The starting design is a 69-residue minibinder modelled against a Cys-tRNA(Pro)/Cys-tRNA(Cys) deacylase from Bacilli. Its first helix makes most of the contacts, supported by the N-terminal loop and the third helix.

Target sequence: MAKKHKKTNAMRIVEEAGIAYEHHEYDYDEDHLSGRDAAKHSDLPAEQMFKTIVCQAKPRDYYVFVLPILEELNLKQRARIAGVKKLELLPLKDLLKVTGYVRGGCSPVGMKQALPTYIDQASLAYAMIYVSAGKRGFQLGLAPRDLADLVQAEFHDLSRSE

Starting design: GSLGPYKSEEARQRAYRRFKRDIRKFKRIVRRFERTGDRRELERRIRKFPPFFRRLALHRKPLAIRRAQ

In silico complex, binder last:
């Protein structure tokens, strides 16, 4: 597909649903692709920016977590929420094959396969949150409940530890 | 662009209302499949849904299988 219109598959999915959305771009450096780096280079409020983390319990058993970009992943809490004994981060070498996305461009929308998805309940404090649009340097803003409907996600407390 | 391919806010809102109705129907179909395990019925009922809904449904599991995990 040509890049002439700067429209990603994730954006097309949101548009087809009639969901009100925003499209934002930021400059990125291939050597600095962290969520913290994205927040530094964006005009968006960092507390409304969310990252997409993919985990596995075992091969072919994957789970998606969408949480504030500056928060840390609590793997034990994620395992409990997913109903599995243990979760590990998906190795970076497997991200493309599992999701169809690359590091720094992983959207919760439009993955090549449907995966159980959990969104941090902190998102519900905002009318709009921002996630990757599926390409490095591209952000997609939409209501958290519309995101949950699109990907059939549940809301949970993902950032806190006990 | 928040209007996407739509010519007006009214056209976008009609699409959004259809999306929300489809979500309600989809959830009912999936809940029934989760109770019954009848994948043929699931596939029949989702045939007319947009591609992204059909993809989501194909990976759903019956409730008994989900609890065993």
């Amino acid at each position: 597909m040509a890049k002439k219109h700067k429209k990603t598959n994730a954006m097309r999915i949101v548009e087809e649903a009639g969901i009100a959305y925003e499209h934002h771009e930021y400059d990125y450096d291939e050597d600095h692709l962290s969520g913290r780096d994205a927040a530094k280079h964006s005009d968006l409020p960092a507390e409304q920016m969310f990252k997409t983390i993919v985990c596995q319990a075992k091969p072919r058993d994957y789970y998606v977590f969408v949480l504030p970009i500056l928060e840390e992943l609590n793997l034990k809490q994620r395992a409990r929420i997913a109903g599995v004994k243990k979760l590990e981060l998906l190795p970076l070498k497997d991200l493309l094959k599992v999701t169809g996305y690359v590091r720094g461009g992983c959207s919760p929308v439009g993955m090549k396969q449907a995966l159980p998805t959990y969104i941090d309940q902190a998102s519900l404090a905002y009318a709009m949150i921002y996630v990757s649009a599926g390409k490095r340097g591209f952000q997609l803003g939409l209501a958290p409940r519309d995101l949950a409907d699109l990907v059939q996600a549940e809301f949970h407390d993902l950032s806190r530890s006990e | 662009g928040s209007l996407g391919p739509y010519k007006s806010e009214e056209a976008r809102q009609r699409a959004y209302r259809r999306f929300k109705r489809d979500i309600r129907k989809f959830k009912r179909i999936v809940r029934r499949f989760e109770r019954t395990g009848d994948r043929r019925e699931l596939e029949r009922r989702i045939r007319k849904f947009p591609p992204f809904f059909r993809r989501l449904a194909l990976h759903r599991k019956p409730l008994a299988i989900r609890r065993a995990q």

The binder's Y16 and F19 lie against the target's A17–I19 stretch and the helix bearing D146, D149 and L150, while the binder's K20 and K27 form salt bridges there. All structures and effects described here come from computation, and none was measured. Each step alters the parent, the best design so far, and substitutions always refer to the binder.

The first step is G4T+F26L+R55P. F26 rests on the target's Q152, loop residue G4 grazes its E15 and Y21, and R55 lies loosely near its I13 and A114. The combination is predicted to be highly unfavorable for binding. No reliable placement emerges, possibly because proline disrupts helix 3.

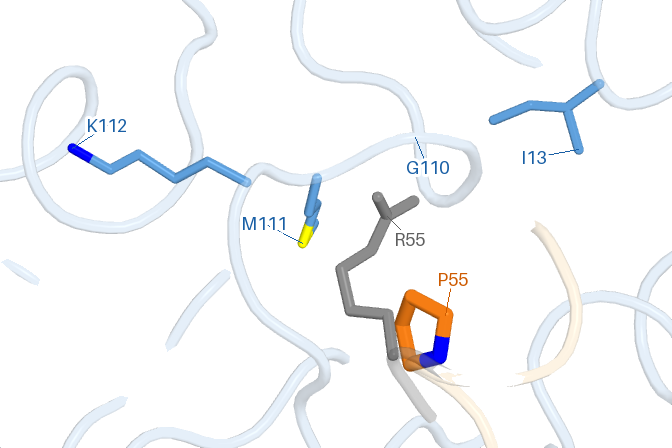
R55P near the target's I13, M111 and K112, with the old side chain gray, the new one orange and target residues blue. The close-ups each come from a single predicted structure, whose polar contacts are dashed; some don't hold up in repeat predictions, and the text doesn't count them.

Next comes Y16E+R55V+L56M. Y16 covers the target's G18 and I19 and hydrogen-bonds to its D146, while R55 and L56 only skim the target. The complex is likely much looser than with the parent, and its geometry is uncertain. Glutamate would replace a ring with a negative charge beside an aspartate, a plausible source of repulsion.

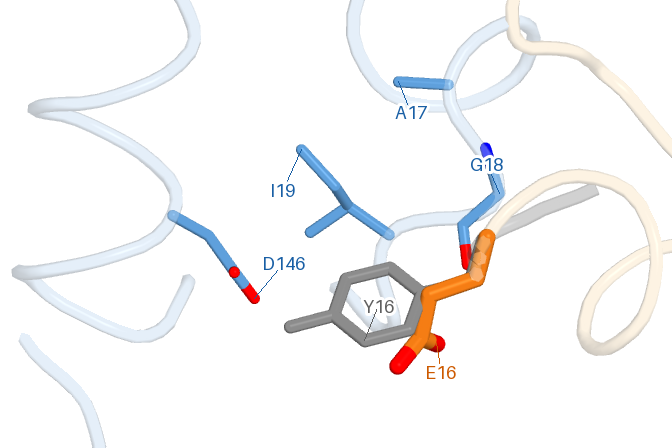
Y16E with the target's G18, I19 and D146.

In S2T+K20R+I23M, K20 starts out paired with the target's D146 and D149, I23 leans on that D149, and S2 brushes the target's Y21. Compared with the parent, this binder shows a large predicted loss of affinity. It finds no dependable pose; flexible methionine may fit less well than branched isoleucine.

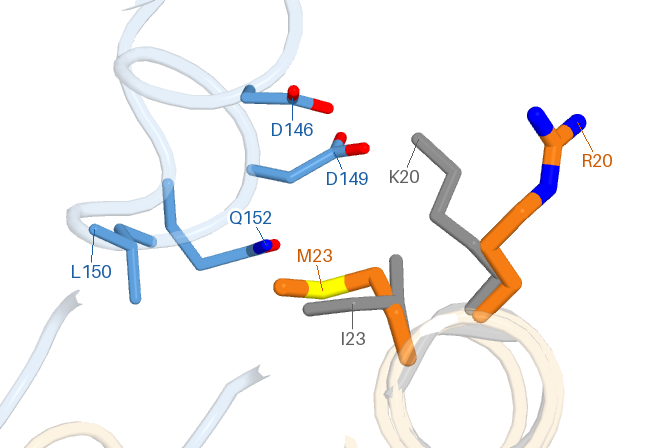
I23M and K20R near the target's D146, D149 and L150.

G1F+I23S+F26E changes the binder's tip, which grazes the target's Y21, and the helix 1 residues resting on its D149 and Q152. The modelled interaction is severely undermined, with no clear docking. Serine and glutamate probably strip away useful nonpolar surface.

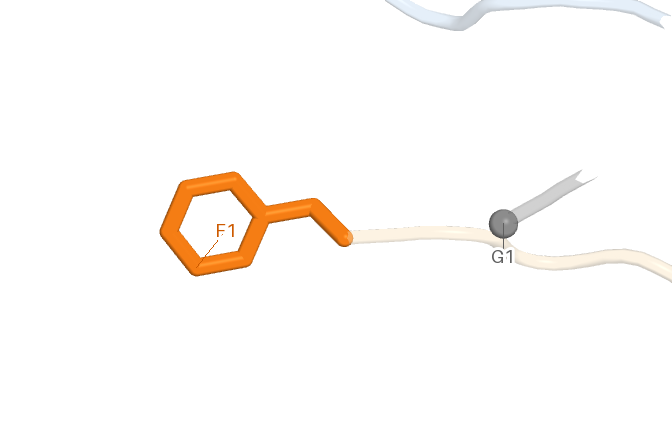
G1F, with no target residue close enough to be drawn.

Y6K+K20E+Q69A replaces Y6, which hydrogen-bonds to the backbone of the target's E15 and E16, along with salt-bridging K20 and Q69, which just reaches the target's G83. Predicted affinity moves sharply downward, and the pose is unresolved. Reversing the charge that faces the target's aspartates is a likely cost.

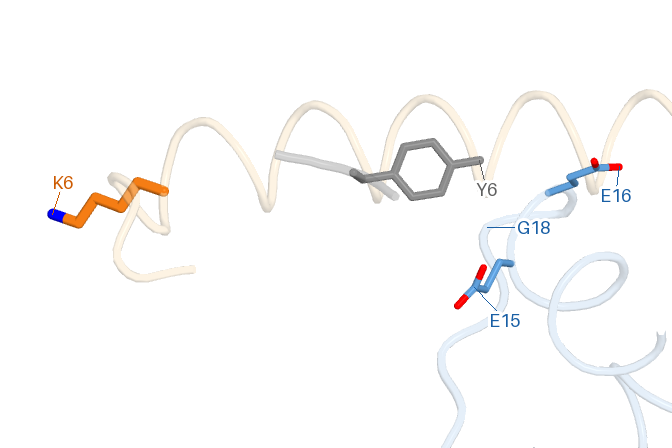
Y6K beside the target's E15, E16 and G18.

S2T+Y6F+Y16R alters peripheral S2 and the tyrosines that hydrogen-bond to the target's E15–E16 backbone and D146. With these in the sequence, affinity is expected to be far lower. No trustworthy complex results. Phenylalanine lacks the hydroxyl, and arginine, though suited to an aspartate, may not replace a ring's packing.

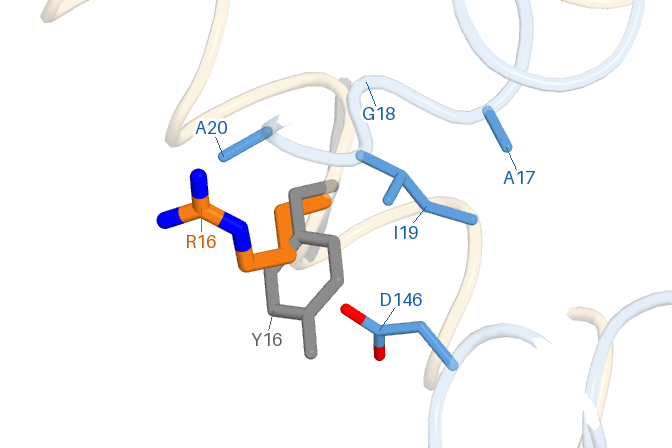
Y16R near the target's G18, I19 and D146.

G1Y+F19M+L56D involves F19, nestled among the target's A17, I19, D149 and L150, plus lightly engaged G1 and L56. The set is computed to be strongly unfavorable for binding and yields no settled pose. Methionine may fill this largely nonpolar patch poorly, and aspartate brings charge near the target's L150 and V151.

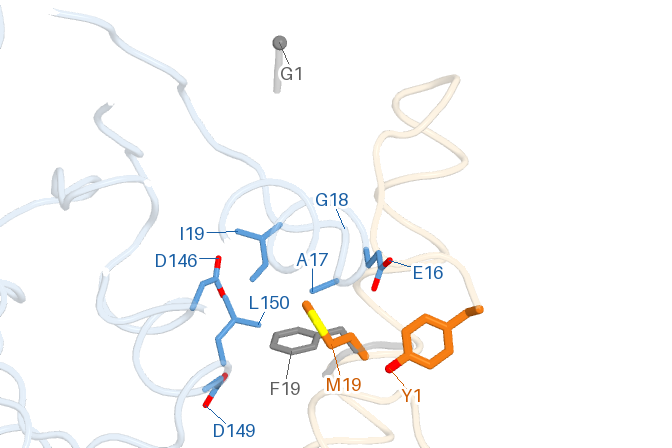
F19M and G1Y, with target residues including A17, I19, D149 and L150.

R12M+F19Q+F52Y changes F19 again, with R12, which hydrogen-bonds to the target's G18 backbone, and F52, which contacts its I13 and L150. The complex is likely far looser than the parent's, and cannot be placed reliably. Methionine's side chain cannot donate that bond, and the other substitutions add polarity against nonpolar surface.

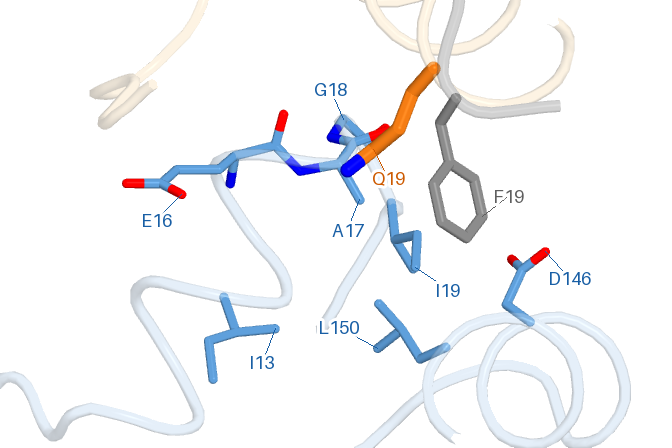
F19Q among the target's A17, I19 and L150.

P5Q+Y6K+A15N targets the loop where P5 and Y6 meet the target's E15, and A15, which skirts its A17 and G18. Relative to the parent, the binder shows a steep drop in computed affinity. Its position is indeterminate, perhaps because the loop loses both proline's stiffness and tyrosine's ring.

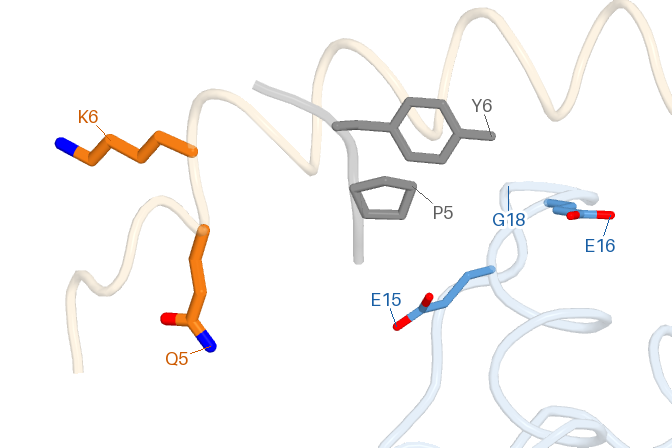
Y6K and P5Q by the target's E15, E16 and G18.

In L3R+K20R+R45N, only K20 has steady contacts beforehand, with the target's D146 and D149. The modelled interaction is reinforced, and this becomes the parent. R20 pairs with the target's D149 alone, R3 grazes its Y21, and N45 makes no lasting contact. These contacts do not explain the gain, but K20R, also present in the third step, is evidently tolerable in this context.

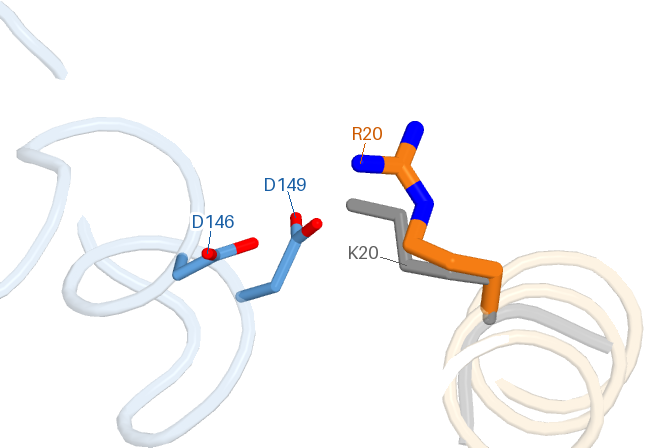
K20R with the target's D146 and D149.

E41A+R54Q+R60F changes E41 and R54, which have no steady target contact, and R60, which brushes the target's Q152. Predicted affinity falls a long way. F60 merely brushes the same residue, while A41 and Q54 stay clear, so the contacts offer no explanation.

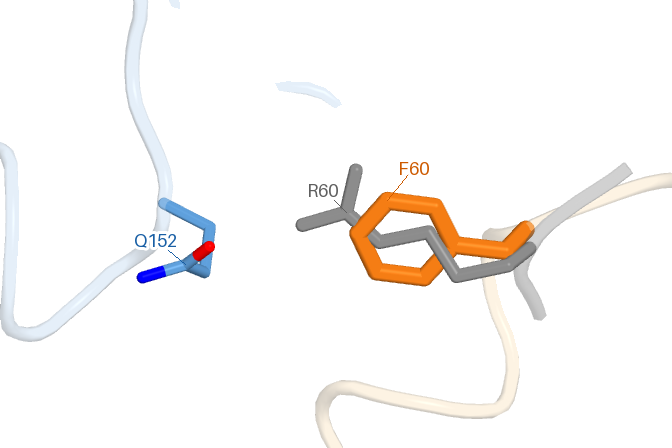
R60F beside the target's Q152.

Y16E+F26Y+F52Y alters Y16, still bonded to the target's D146, F26 on its Q152, and F52, now only skimming its L150. Affinity is expected to be much lower, and no convincing pose appears. Repulsion from E16 of the binder is again plausible, though the added hydroxyls may contribute.

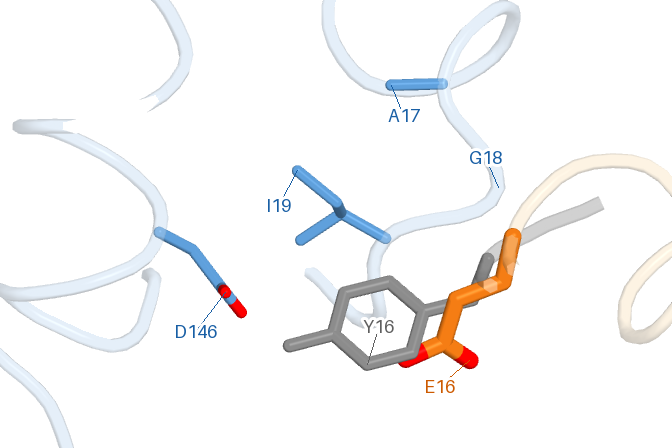
Y16E against the target's G18, I19 and D146.

F26Y+R54Q+H59N revisits F26 on the target's Q152 and non-contacting R54, adding H59, which lightly meets the target's A114. This is predicted to be very unfavorable for binding, with docking left uncertain. An extra hydroxyl at 26 or a smaller side chain at 59 may fit poorly.

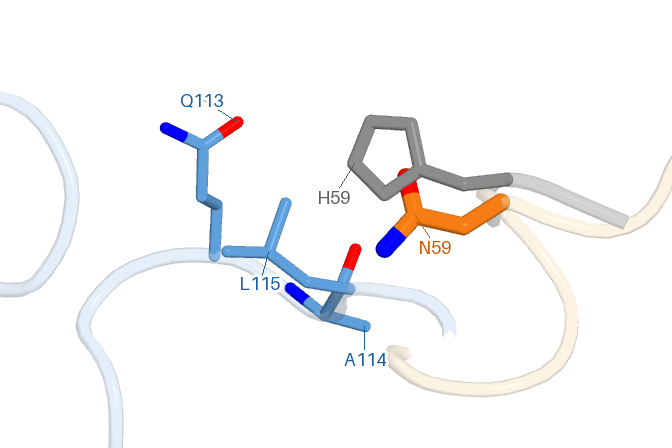
H59N near the target's Q113, A114 and L115.

R12A+F19E+R55I removes R12 from the target's G18, F19 from its nonpolar patch, and R55 from the fringe of its A114. The complex is likely considerably looser than the parent's and has no well-defined arrangement. Glutamate would put a charge between nonpolar side chains and close to the target's D149, which is probably costly.

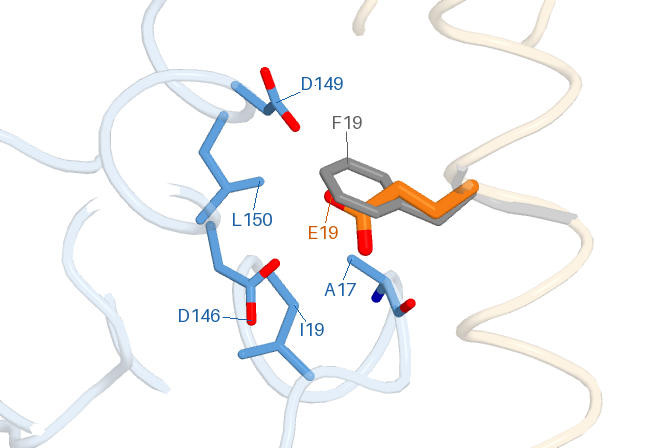
F19E among the target's A17, I19, D149 and L150.

With Y6F+A15T+R60Y, the outgoing Y6 bonds to the target's E16 backbone, while A15 grazes its A17 and G18, and R60 its Q152. Against the parent, the binder shows a major predicted loss of affinity, without a credible pose. As with every replacement of Y6 so far, the missing hydroxyl is a suspect.

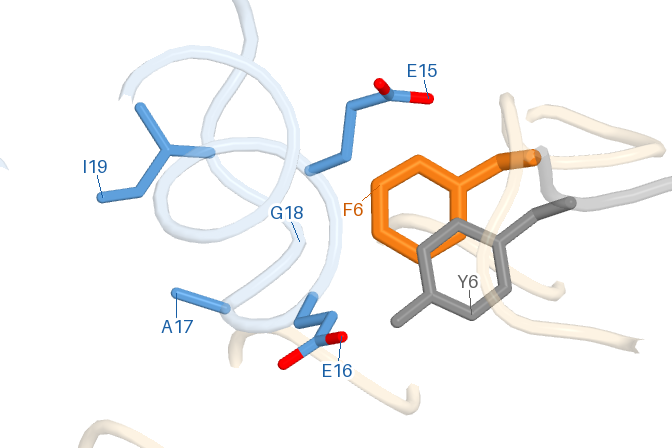
Y6F near the target's E15, E16 and G18.

Y16R+N45S+R60F replaces Y16 on the target's G18, I19 and D146, non-contacting N45, and R60 at the edge of the target's Q152. The computed interaction is badly undermined, and placement is unreliable. Charges of either sign at 16 have now accompanied losses, suggesting that the ring matters.

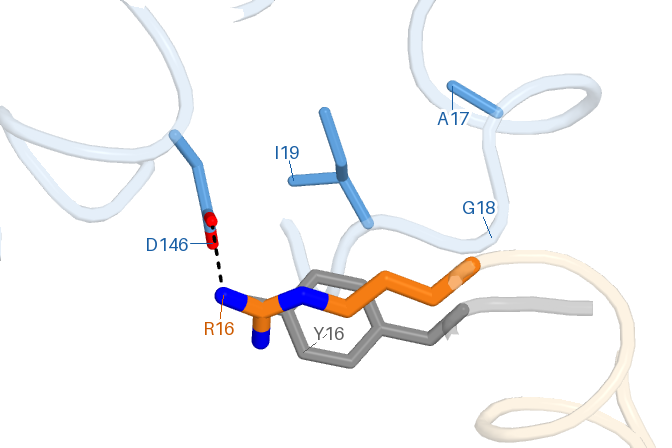
Y16R with the target's G18, I19 and D146.

In S2T+R60F+K61A, S2 and K61 have no steady contacts, and R60 again just reaches the target's Q152. Predicted affinity moves sharply upward, making this the parent. The pose shifts, and F60 settles against the target's A114, L150, V151 and Q152. The binder's F52 now meets the target's E16 and A17, and its R55 forms a salt bridge with that E16. T2 and A61 make no steady contact. The ring plausibly fills a nonpolar site, but R60F appeared in two losing sets, so any benefit seems to depend on the accompanying substitutions.

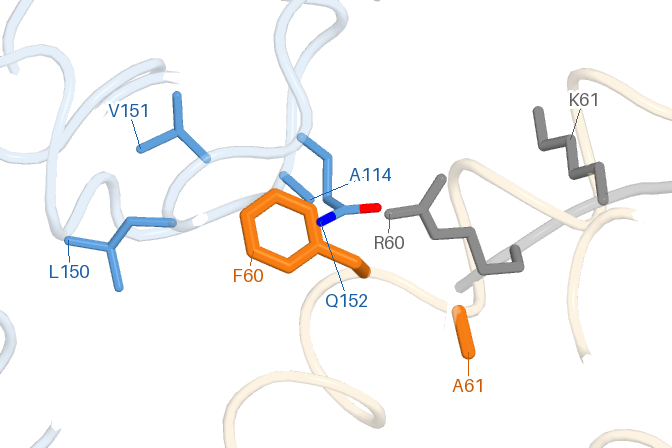
R60F and K61A, with the target's A114, L150, V151 and Q152.

L56E+F60Y+L63M changes that newly seated F60, together with L56, which grazes the target's I13 and L150, and L63, which rests on its P116. Affinity is expected to be far lower. Y60 retains only the target's Q152, E56 just brushes its I13, and M63 spreads over its A114, L115 and P116. The binder's loop also rearranges, trading Y6's bond to the target's E16 for other contacts. Added polarity at 56 and 60 probably suits this nonpolar surface poorly.

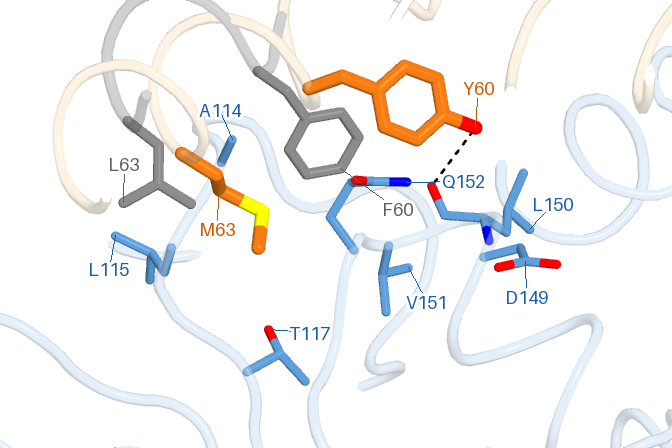
F60Y and L63M near the target's A114, L115, L150, V151 and Q152.

The best design overall carries L3R+K20R+R45N and S2T+R60F+K61A. It has a confidently modelled interface and is predicted to bind far better than the start.

Final design: GTRGPYKSEEARQRAYRRFRRDIRKFKRIVRRFERTGDRRELERNIRKFPPFFRRLALHFAPLAIRRAQ

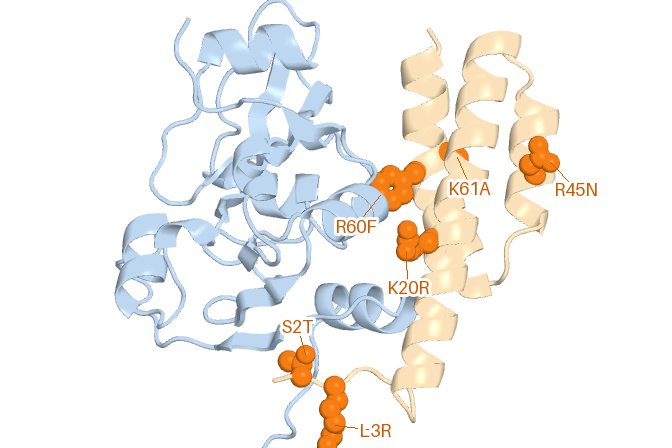
The final complex, with the target pale blue, the binder pale orange and side chains that differ from the start as orange spheres.

No substitution was tested alone, so the lessons are inferences. The predictions favor an aromatic core on the binder: Y16 to cover the target's G18 and I19 and bond to its D146, F19 against its A17, I19 and L150, and F60 against its A114, L150 and V151. Binder residues I23, F26, F52 and L63 extend this packing, and Y6, R12 and H59 supply hydrogen bonds to the target's backbone.

Around that core, the models favor positive side chains facing acidic ones: the binder's K27, R55 and R66 pair with the target's D149, E16 and D61, respectively, and the binder's R67 hydrogen-bonds to the target's Y118. They disfavor designs that put acidic residues near the target's aspartates or nonpolar patches, give up the ring at 6, 16 or 19, put proline within helix 3, or turn the interface phenylalanines into tyrosines.